The target is a universal stress protein: MTILVGYIPTPQGEAALAAATAEARAHGDRVLVVNMSRDDKLVDAHRADGSDLDRLDADLAESGVAHEVRRVEHGTDPAEAILGIIDAESPRMLVIGIRHRSPVGKLLLGSTAQRLLLDASCPVLAVKTG

The starting binder is a nanobody: QVQLVESGGGVVQPGRSLRLSCAASGFTLVFGSMGWYRQAPGKQRELVASIRILGGTTYYADSVKGRFTISRDNSKNTMYLQMNSLKPEDTAVYYCAKITLSRSYDDPDVWGQGTQVTVSS

Structure prediction before any mutation:
């Protein structure tokens, strides 16, 4: 089976990726990671050594979990891309990172997270730091 | 939440060594990188060394290559910076930092409080 992860390079996104790899290992699933950032920075051109050409794929390979990394094409809504994958591949679960509550105690959801929570046809695990 | 606490700073004579430690706490220390940065008075903070949490690939600034060594002890969730052949220009506040996977090394997302290193006769 497949665990689907919507990834943004934030502490909660990294926590979601860690939770997804642990879940996949426990069940013998593979991890499909979709980069939800519209301005993809998987490769940092300012790094002197250039050895970090695809850090997501490299780190997932080091974790030993079967995986695939996909990008959201320029101009494509990340939520639409993820929902389309859910429909096509029927993953066991979608894992996403969410932010901490605001100072006034309200849960802060970005438009992509809100849409995925409401519209995904599979279980959604929402992961936060702390 | 990831928290980082540095220790091991102090005052030493030129040519001597110090070892800095960075104790990390948090449930998501699986991916990304950790780094040591330093800030001398009146200067901008600069990356000194980094290490990927998985795989252990390292990077060093030219000014410290051959003198400094970064390492991790996964069993203690601790990162180290061994600083040999210290020079007065190494005087700075040293910061431990966590860089989230695929984030720029110029923009770490978690910082320690810093530990002072002073190299003077």
């Amino acid at each position: 089976m497949t665990i689907l992860v919507g990834y943004i390079p934030t502490p909660q996104g990294e926590a979601a990726l860690a939770a997804a790899t642990a879940e996949a290992r426990a069940h013998g699933d593979r991890v499909l990671v979709v980069n939800m950032s519209r301005d993809d920075k998987l490769v940092d051109a300012h790094r002197a050594d250039g050895s970090d050409l695809d850090r997501l794929d490299a780190d997932l390979a080091e974790s030993g979990v079967a995986h695939e990394v996909r990008r959201v094409e320029h101009g494509t809504d990340p939520a639409e891309a993820i929902l389309g994958i859910i429909d096509a591949e029927s993953p066991r679960m979608l894992v996403i990172g969410i932010r901490h509550r605001s100072p006034v105690g309200k849960l802060l959801l970005g438009s992509t997270a809100q849409r995925l929570l409401l519209d995904a046809s599979c279980p959604v695990l929402a992961v936060k730091t702390g | 939440q990831v928290q980082l606490v540095e220790s091991g700073g102090g005052v030493v004579q030129p040519g001597r060594s110090l070892r800095l430690s960075c104790a990390a706490s948090g449930f998501t220390l699986v991916f990304g990188s950790m780094g040591w940065y330093r800030q001398a008075p009146g200067k901008q903070r600069e990356l000194v060394a980094s290490i990927r949490i998985l795989g252990g690939t390292t990077y060093y600034a030219d000014s410290v290559k051959g003198r400094f060594t970064i390492s991790r002890d996964n069993s203690k969730n601790t990162m180290y910076l061994q600083m040999n052949s210290l020079k007065p220009e190494d005087t700075a506040v040293y910061y431990c930092a966590k860089i989230t996977l695929s984030r720029s090394y110029d923009d770490p997302d978690v910082w320690g409080q810093g530990t002072q290193v002073t190299v003077s006769s």

The site comprises two helical stretches of the target, one carrying E14 and A18, the other R55, D59, E62 and S63, together with strand residue Y7 and the P9–T10 loop. Numbering runs sequentially along each chain, not by an antibody scheme. None of these binders has been made or assayed; all structures and outcomes are computed. Each step mutates the incumbent, the best design so far, and mutations carry forward only when their variant replaces it.

Step 1 is S33Q+R52D. Binder S33 in CDR1 has no steady contact, while R52 in CDR2 forms a salt bridge with target D59. The variant's predicted affinity sinks far below the incumbent's. No reliable pose emerges. Aspartate plausibly repels D59, although either mutation could be responsible.

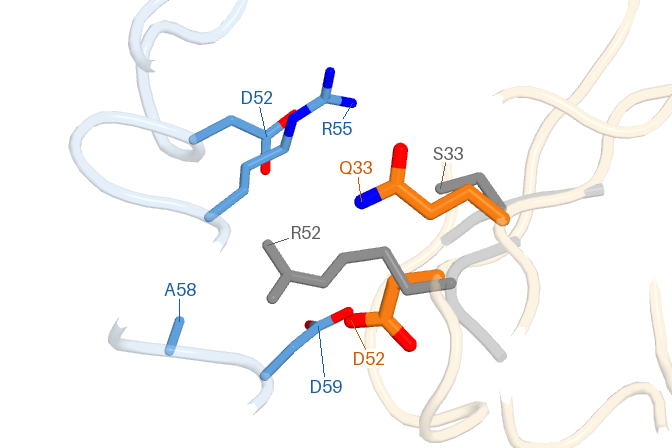
S33Q+R52D is overlaid on the incumbent's pose near target R55 and D59, with old side chains gray, new ones orange and target residues blue. In every panel, a dashed line is a polar contact in that particular model; the discussion ignores those that don't recur across predictions.

Step 2 is T100N+Y105N, in CDR3. T100 rests against target P9, T10 and E14, and Y105 against target R47 and R55. The prediction is a much worse binder. Its placement is uncertain, perhaps because asparagine cannot reproduce threonine's branched shape.

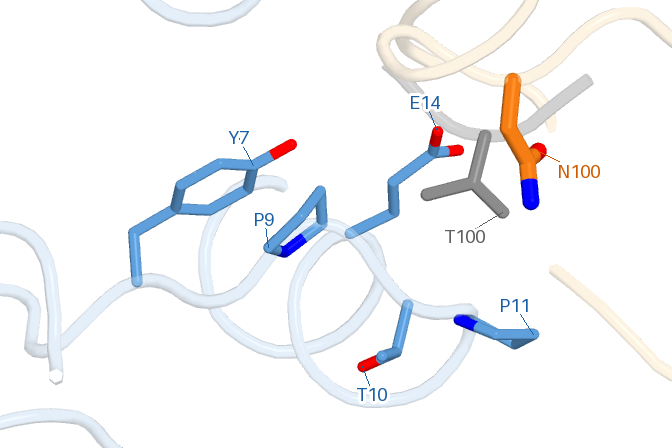
T100N is shown beside target P9, T10 and E14.

Step 3 is G32F+S102Y. The backbone of G32 in CDR1 hydrogen-bonds to target D59, and S102 in CDR3 grazes target P9, L42, R55 and L56. Modeling suggests that the pair greatly loosens binding. The complex is poorly defined, and there may be no room for one or both rings.

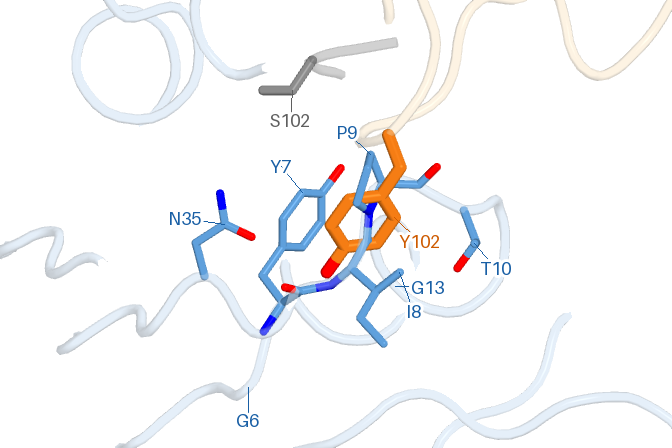
S102Y is overlaid on the incumbent's pose near target Y7, I8 and P9.

Step 4 is R52Y+L101F. R52 pairs with target D59. L101 in CDR3 lies against target R55, L56 and D59, and its backbone bonds to Y7 and E14. Computed affinity falls far below the incumbent's, with no dependable pose. Lost charge and crowding by phenylalanine are both plausible causes.

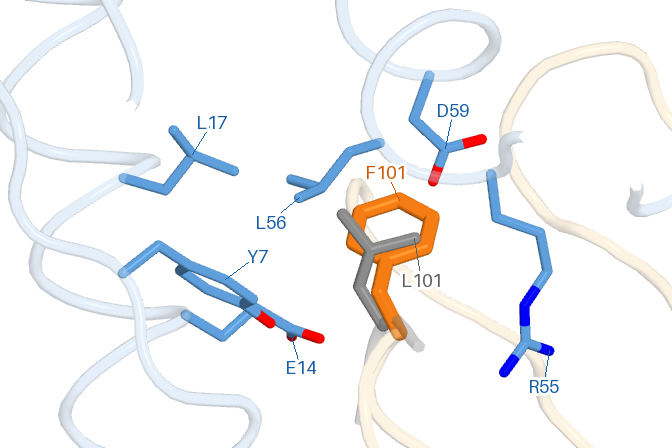
L101F is overlaid on the incumbent's pose among target Y7, E14, L56 and D59.

Step 5 is T100Q alone, at the threonine touching target P9, T10 and E14. This is expected to be a far worse binder. The model cannot place it with confidence, which suggests that the longer side chain fits poorly against the target loop.

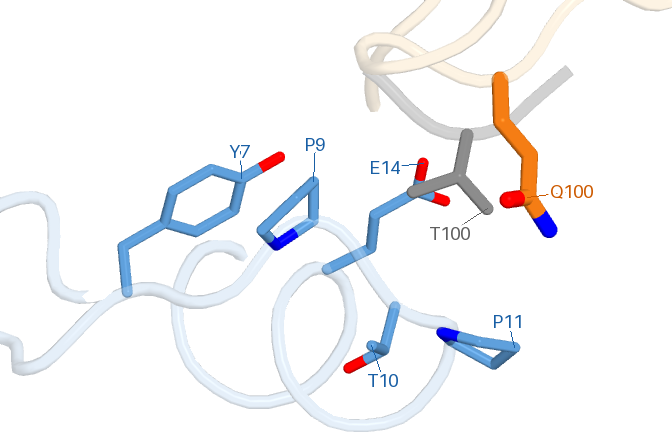
T100Q is shown with target P9, T10 and E14.

Step 6 is S102I+R103Y, in CDR3. S102 makes only glancing contacts, and the R103 backbone bonds to target R55. The calculation points to much looser binding than the incumbent's. No clear arrangement results; added bulk at 102 or the loss of arginine may be to blame.

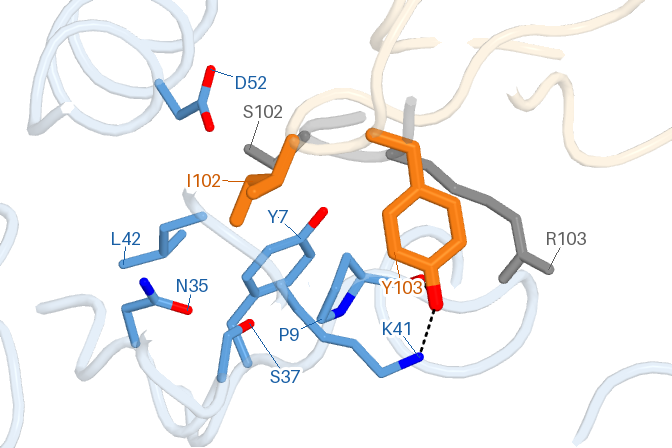
S102I+R103Y is shown near target Y7, P9, L42 and D52.

Step 7 is L54F+Y105H. L54 in CDR2 leans on target S63, and Y105 on target R47 and R55. Predicted affinity drops far beneath the incumbent's. Without a trustworthy pose, contacts cannot explain the loss.

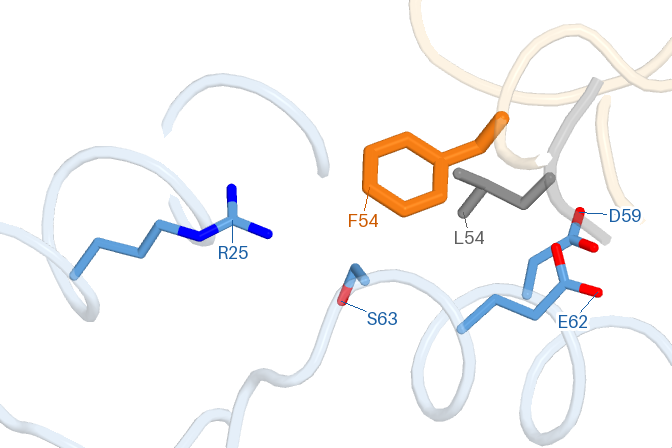
L54F is shown beside target D59, E62 and S63.

Step 8 is I99V+S102G, in CDR3. I99 skims target E14, and S102 skims P9, L42, R55 and L56. The prediction is a better binder, and it becomes the incumbent. V99 still grazes E14, and G102 lightly meets target P9 and D52. Elsewhere, binder V2 gains packing against target P11, and binder L101 against E14. Smaller residues may let the loop seat more closely, though neither mutation can be credited alone.

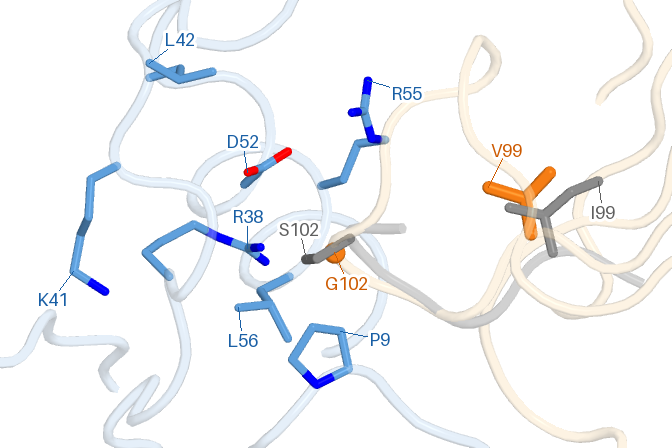
I99V+S102G is shown with target P9, D52 and R55.

Step 9 is G55K+S104N. G55 in CDR2 brushes target E62, and S104 in CDR3 brushes target R47 and R55. The modeled complex suggests much weaker binding than the incumbent's. Binder K55 lies against E62, N104 grazes R55, and binder D109 gains contact with target P11. However, V2 leaves P11 and G32 loses its bond to target D59. A shift in seating may outweigh the attractive pairing of lysine with glutamate.

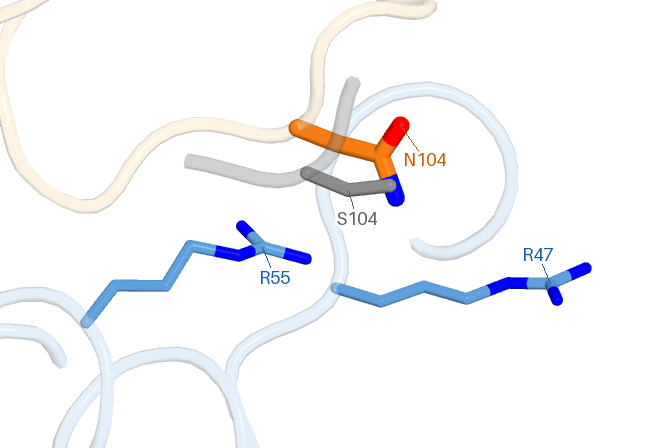
S104N is shown with target R47 and R55.

Step 10 is L54H+Y105E. In the incumbent, L54 contacts target E62 and S63, while Y105 only just reaches target R55. Expected affinity sinks far below the incumbent's. The pose is unresolved; polar histidine may replace leucine's packing poorly, but its effect is not isolated.

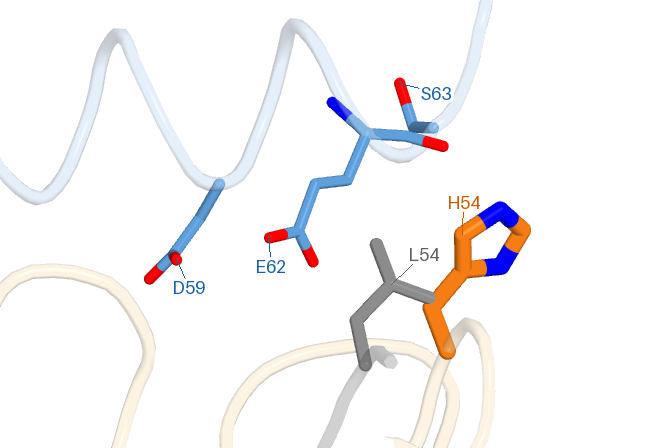
L54H is shown beside target D59, E62 and S63.

Step 11 is G102Y, at a glycine that lightly touches target P9 and D52. The computed result is a far worse binder, with no settled pose. Together with steps 3, 6 and 8, this single mutation suggests that position 102 has little room for a side chain.

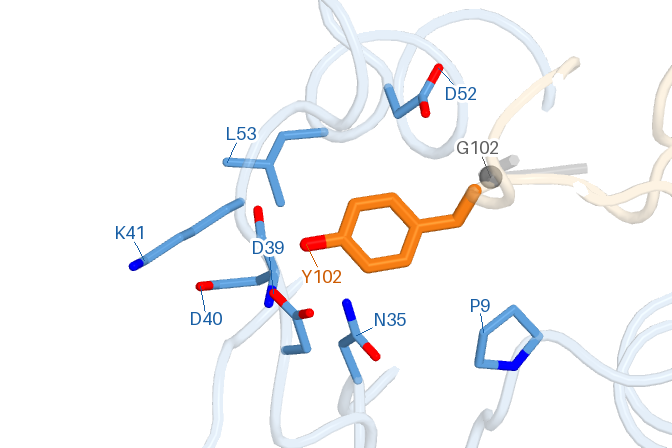
G102Y is shown among target P9, N35, K41 and D52.

Step 12 is T28H+Y105D. T28 in CDR1 sits against target A15, and Y105 grazes target R55. The modeled complex suggests tighter binding, and the variant becomes the incumbent. Neither new residue holds a steady contact, and binder L101 loses its packing against target E14, so the contacts do not explain the gain. The tyrosine at 105 does appear dispensable.

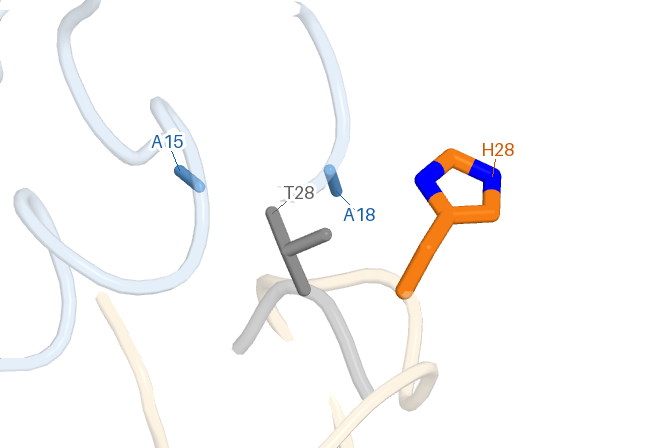
T28H is shown with target A15 and A18.

Step 13 is F31Y+K98D. F31 in CDR1 spans both target helices, touching E14, L17, A18, T21, D59 and L60, and K98 in CDR3 forms a salt bridge with E14. Predicted affinity falls far short of the incumbent's. No convincing pose remains. Burying a hydroxyl and placing an acid beside E14 could each be costly.

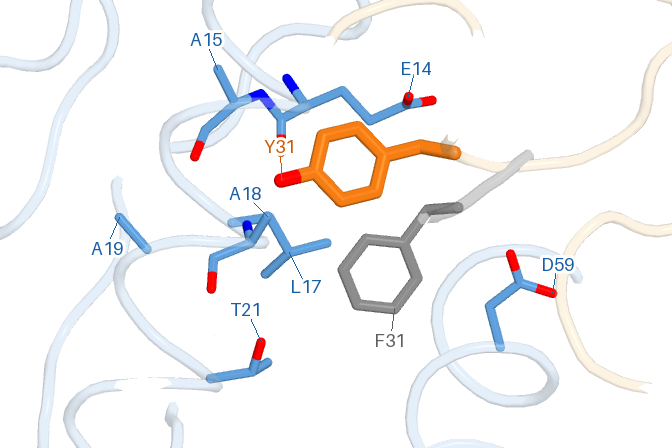
F31Y is overlaid on the incumbent's pose near target L17, A18 and T21.

Step 14 is L101V. The leucine contacts target R55, L56 and D59, with backbone bonds to Y7 and E14. The prediction is a better binder, which takes over as incumbent. Valine keeps both bonds and nestles against Y7, E14, L56 and D59, while binder G102 gains a backbone bond to R55. The shorter, branched side chain probably lets the loop fit more snugly while remaining hydrophobic.

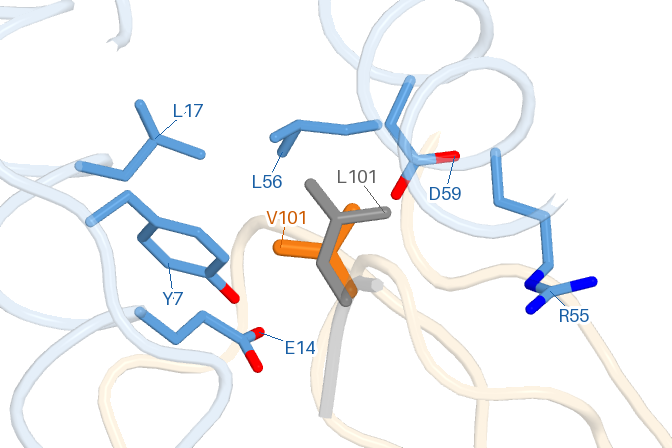
L101V is shown among target Y7, E14, L56 and D59.

Step 15 is V30I+G55S. V30 in CDR1 rests on target A18, and G55 brushes target E62. The modeled complex indicates far looser binding than the incumbent's. Serine hydrogen-bonds to E62, but isoleucine scarcely reaches A18, and binder G102 loses its bond to target R55. As in step 9, a local gain seems to come at the expense of the wider fit.

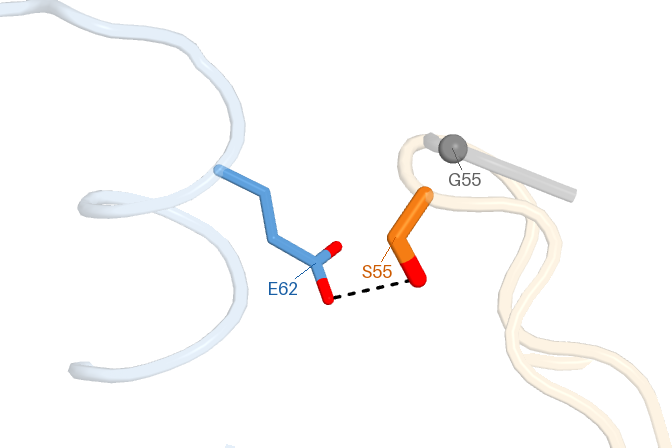
G55S is shown beside target E62.

Step 16 is G32R+V110L. The G32 backbone bonds to target D59, and V110 in CDR3 skims target P11. Computed affinity lies far below the incumbent's, and the binder's position is uncertain. Arginine complements the nearby acids in charge, but it may be too large here.

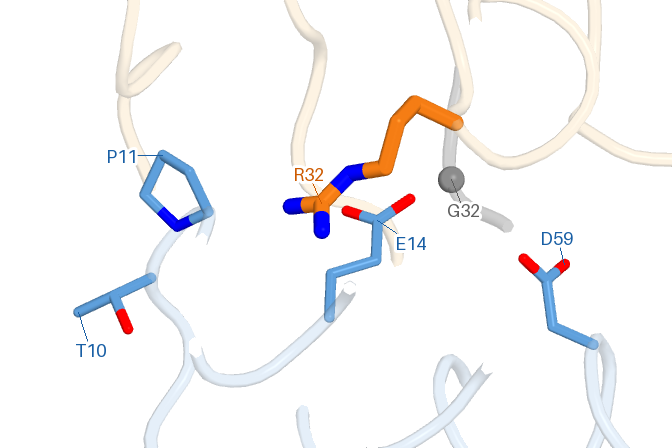
G32R is overlaid on the incumbent's pose near target E14 and D59.

Step 17 is G32K+R103S. G32 bonds to target D59, while R103 bonds to the backbone of target P9 and, through its own backbone, to target R55. A much worse binder is predicted, with no reliable pose. Crowding at 32 would fit the other substitutions there, though losing the bond to P9 could also matter.

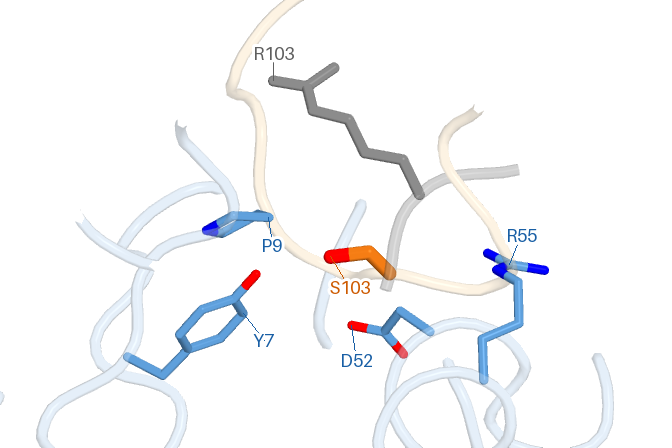
R103S is overlaid on the incumbent's pose near target P9, D52 and R55.

The best design overall is the step 14 variant, carrying T28H+I99V+L101V+S102G+Y105D: QVQLVESGGGVVQPGRSLRLSCAASGFHLVFGSMGWYRQAPGKQRELVASIRILGGTTYYADSVKGRFTISRDNSKNTMYLQMNSLKPEDTAVYYCAKVTVGRSDDDPDVWGQGTQVTVSS

It is predicted to bind far better than the start, and its interface is modeled with moderate confidence.

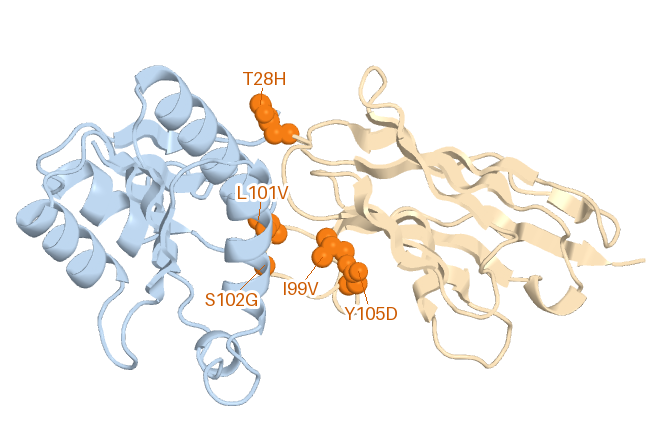
The final complex shows the target in pale blue and the binder in pale orange, with side chains that differ from the start as orange spheres.

For this target, the predictions favor a hydrophobic ring at binder position 31 between the helices, with V30 and L54 packing nearby. They also favor positive side chains facing the target's acids: K98 against E14, and R52 against D59 and E62. CDR3 does best with compact residues, namely threonine at 100, valine at 101 and glycine at 102, followed by R103. This stretch offers backbone hydrogen bonds to target Y7, E14 and R55.

The clearest things to avoid, each shown by a single mutation, are a longer side chain at 100 and a bulky one at 102. Paired mutations also caution against large residues at 32, acids at 52 or 98, and new contacts from binder position 55 that come with lost backbone bonds elsewhere.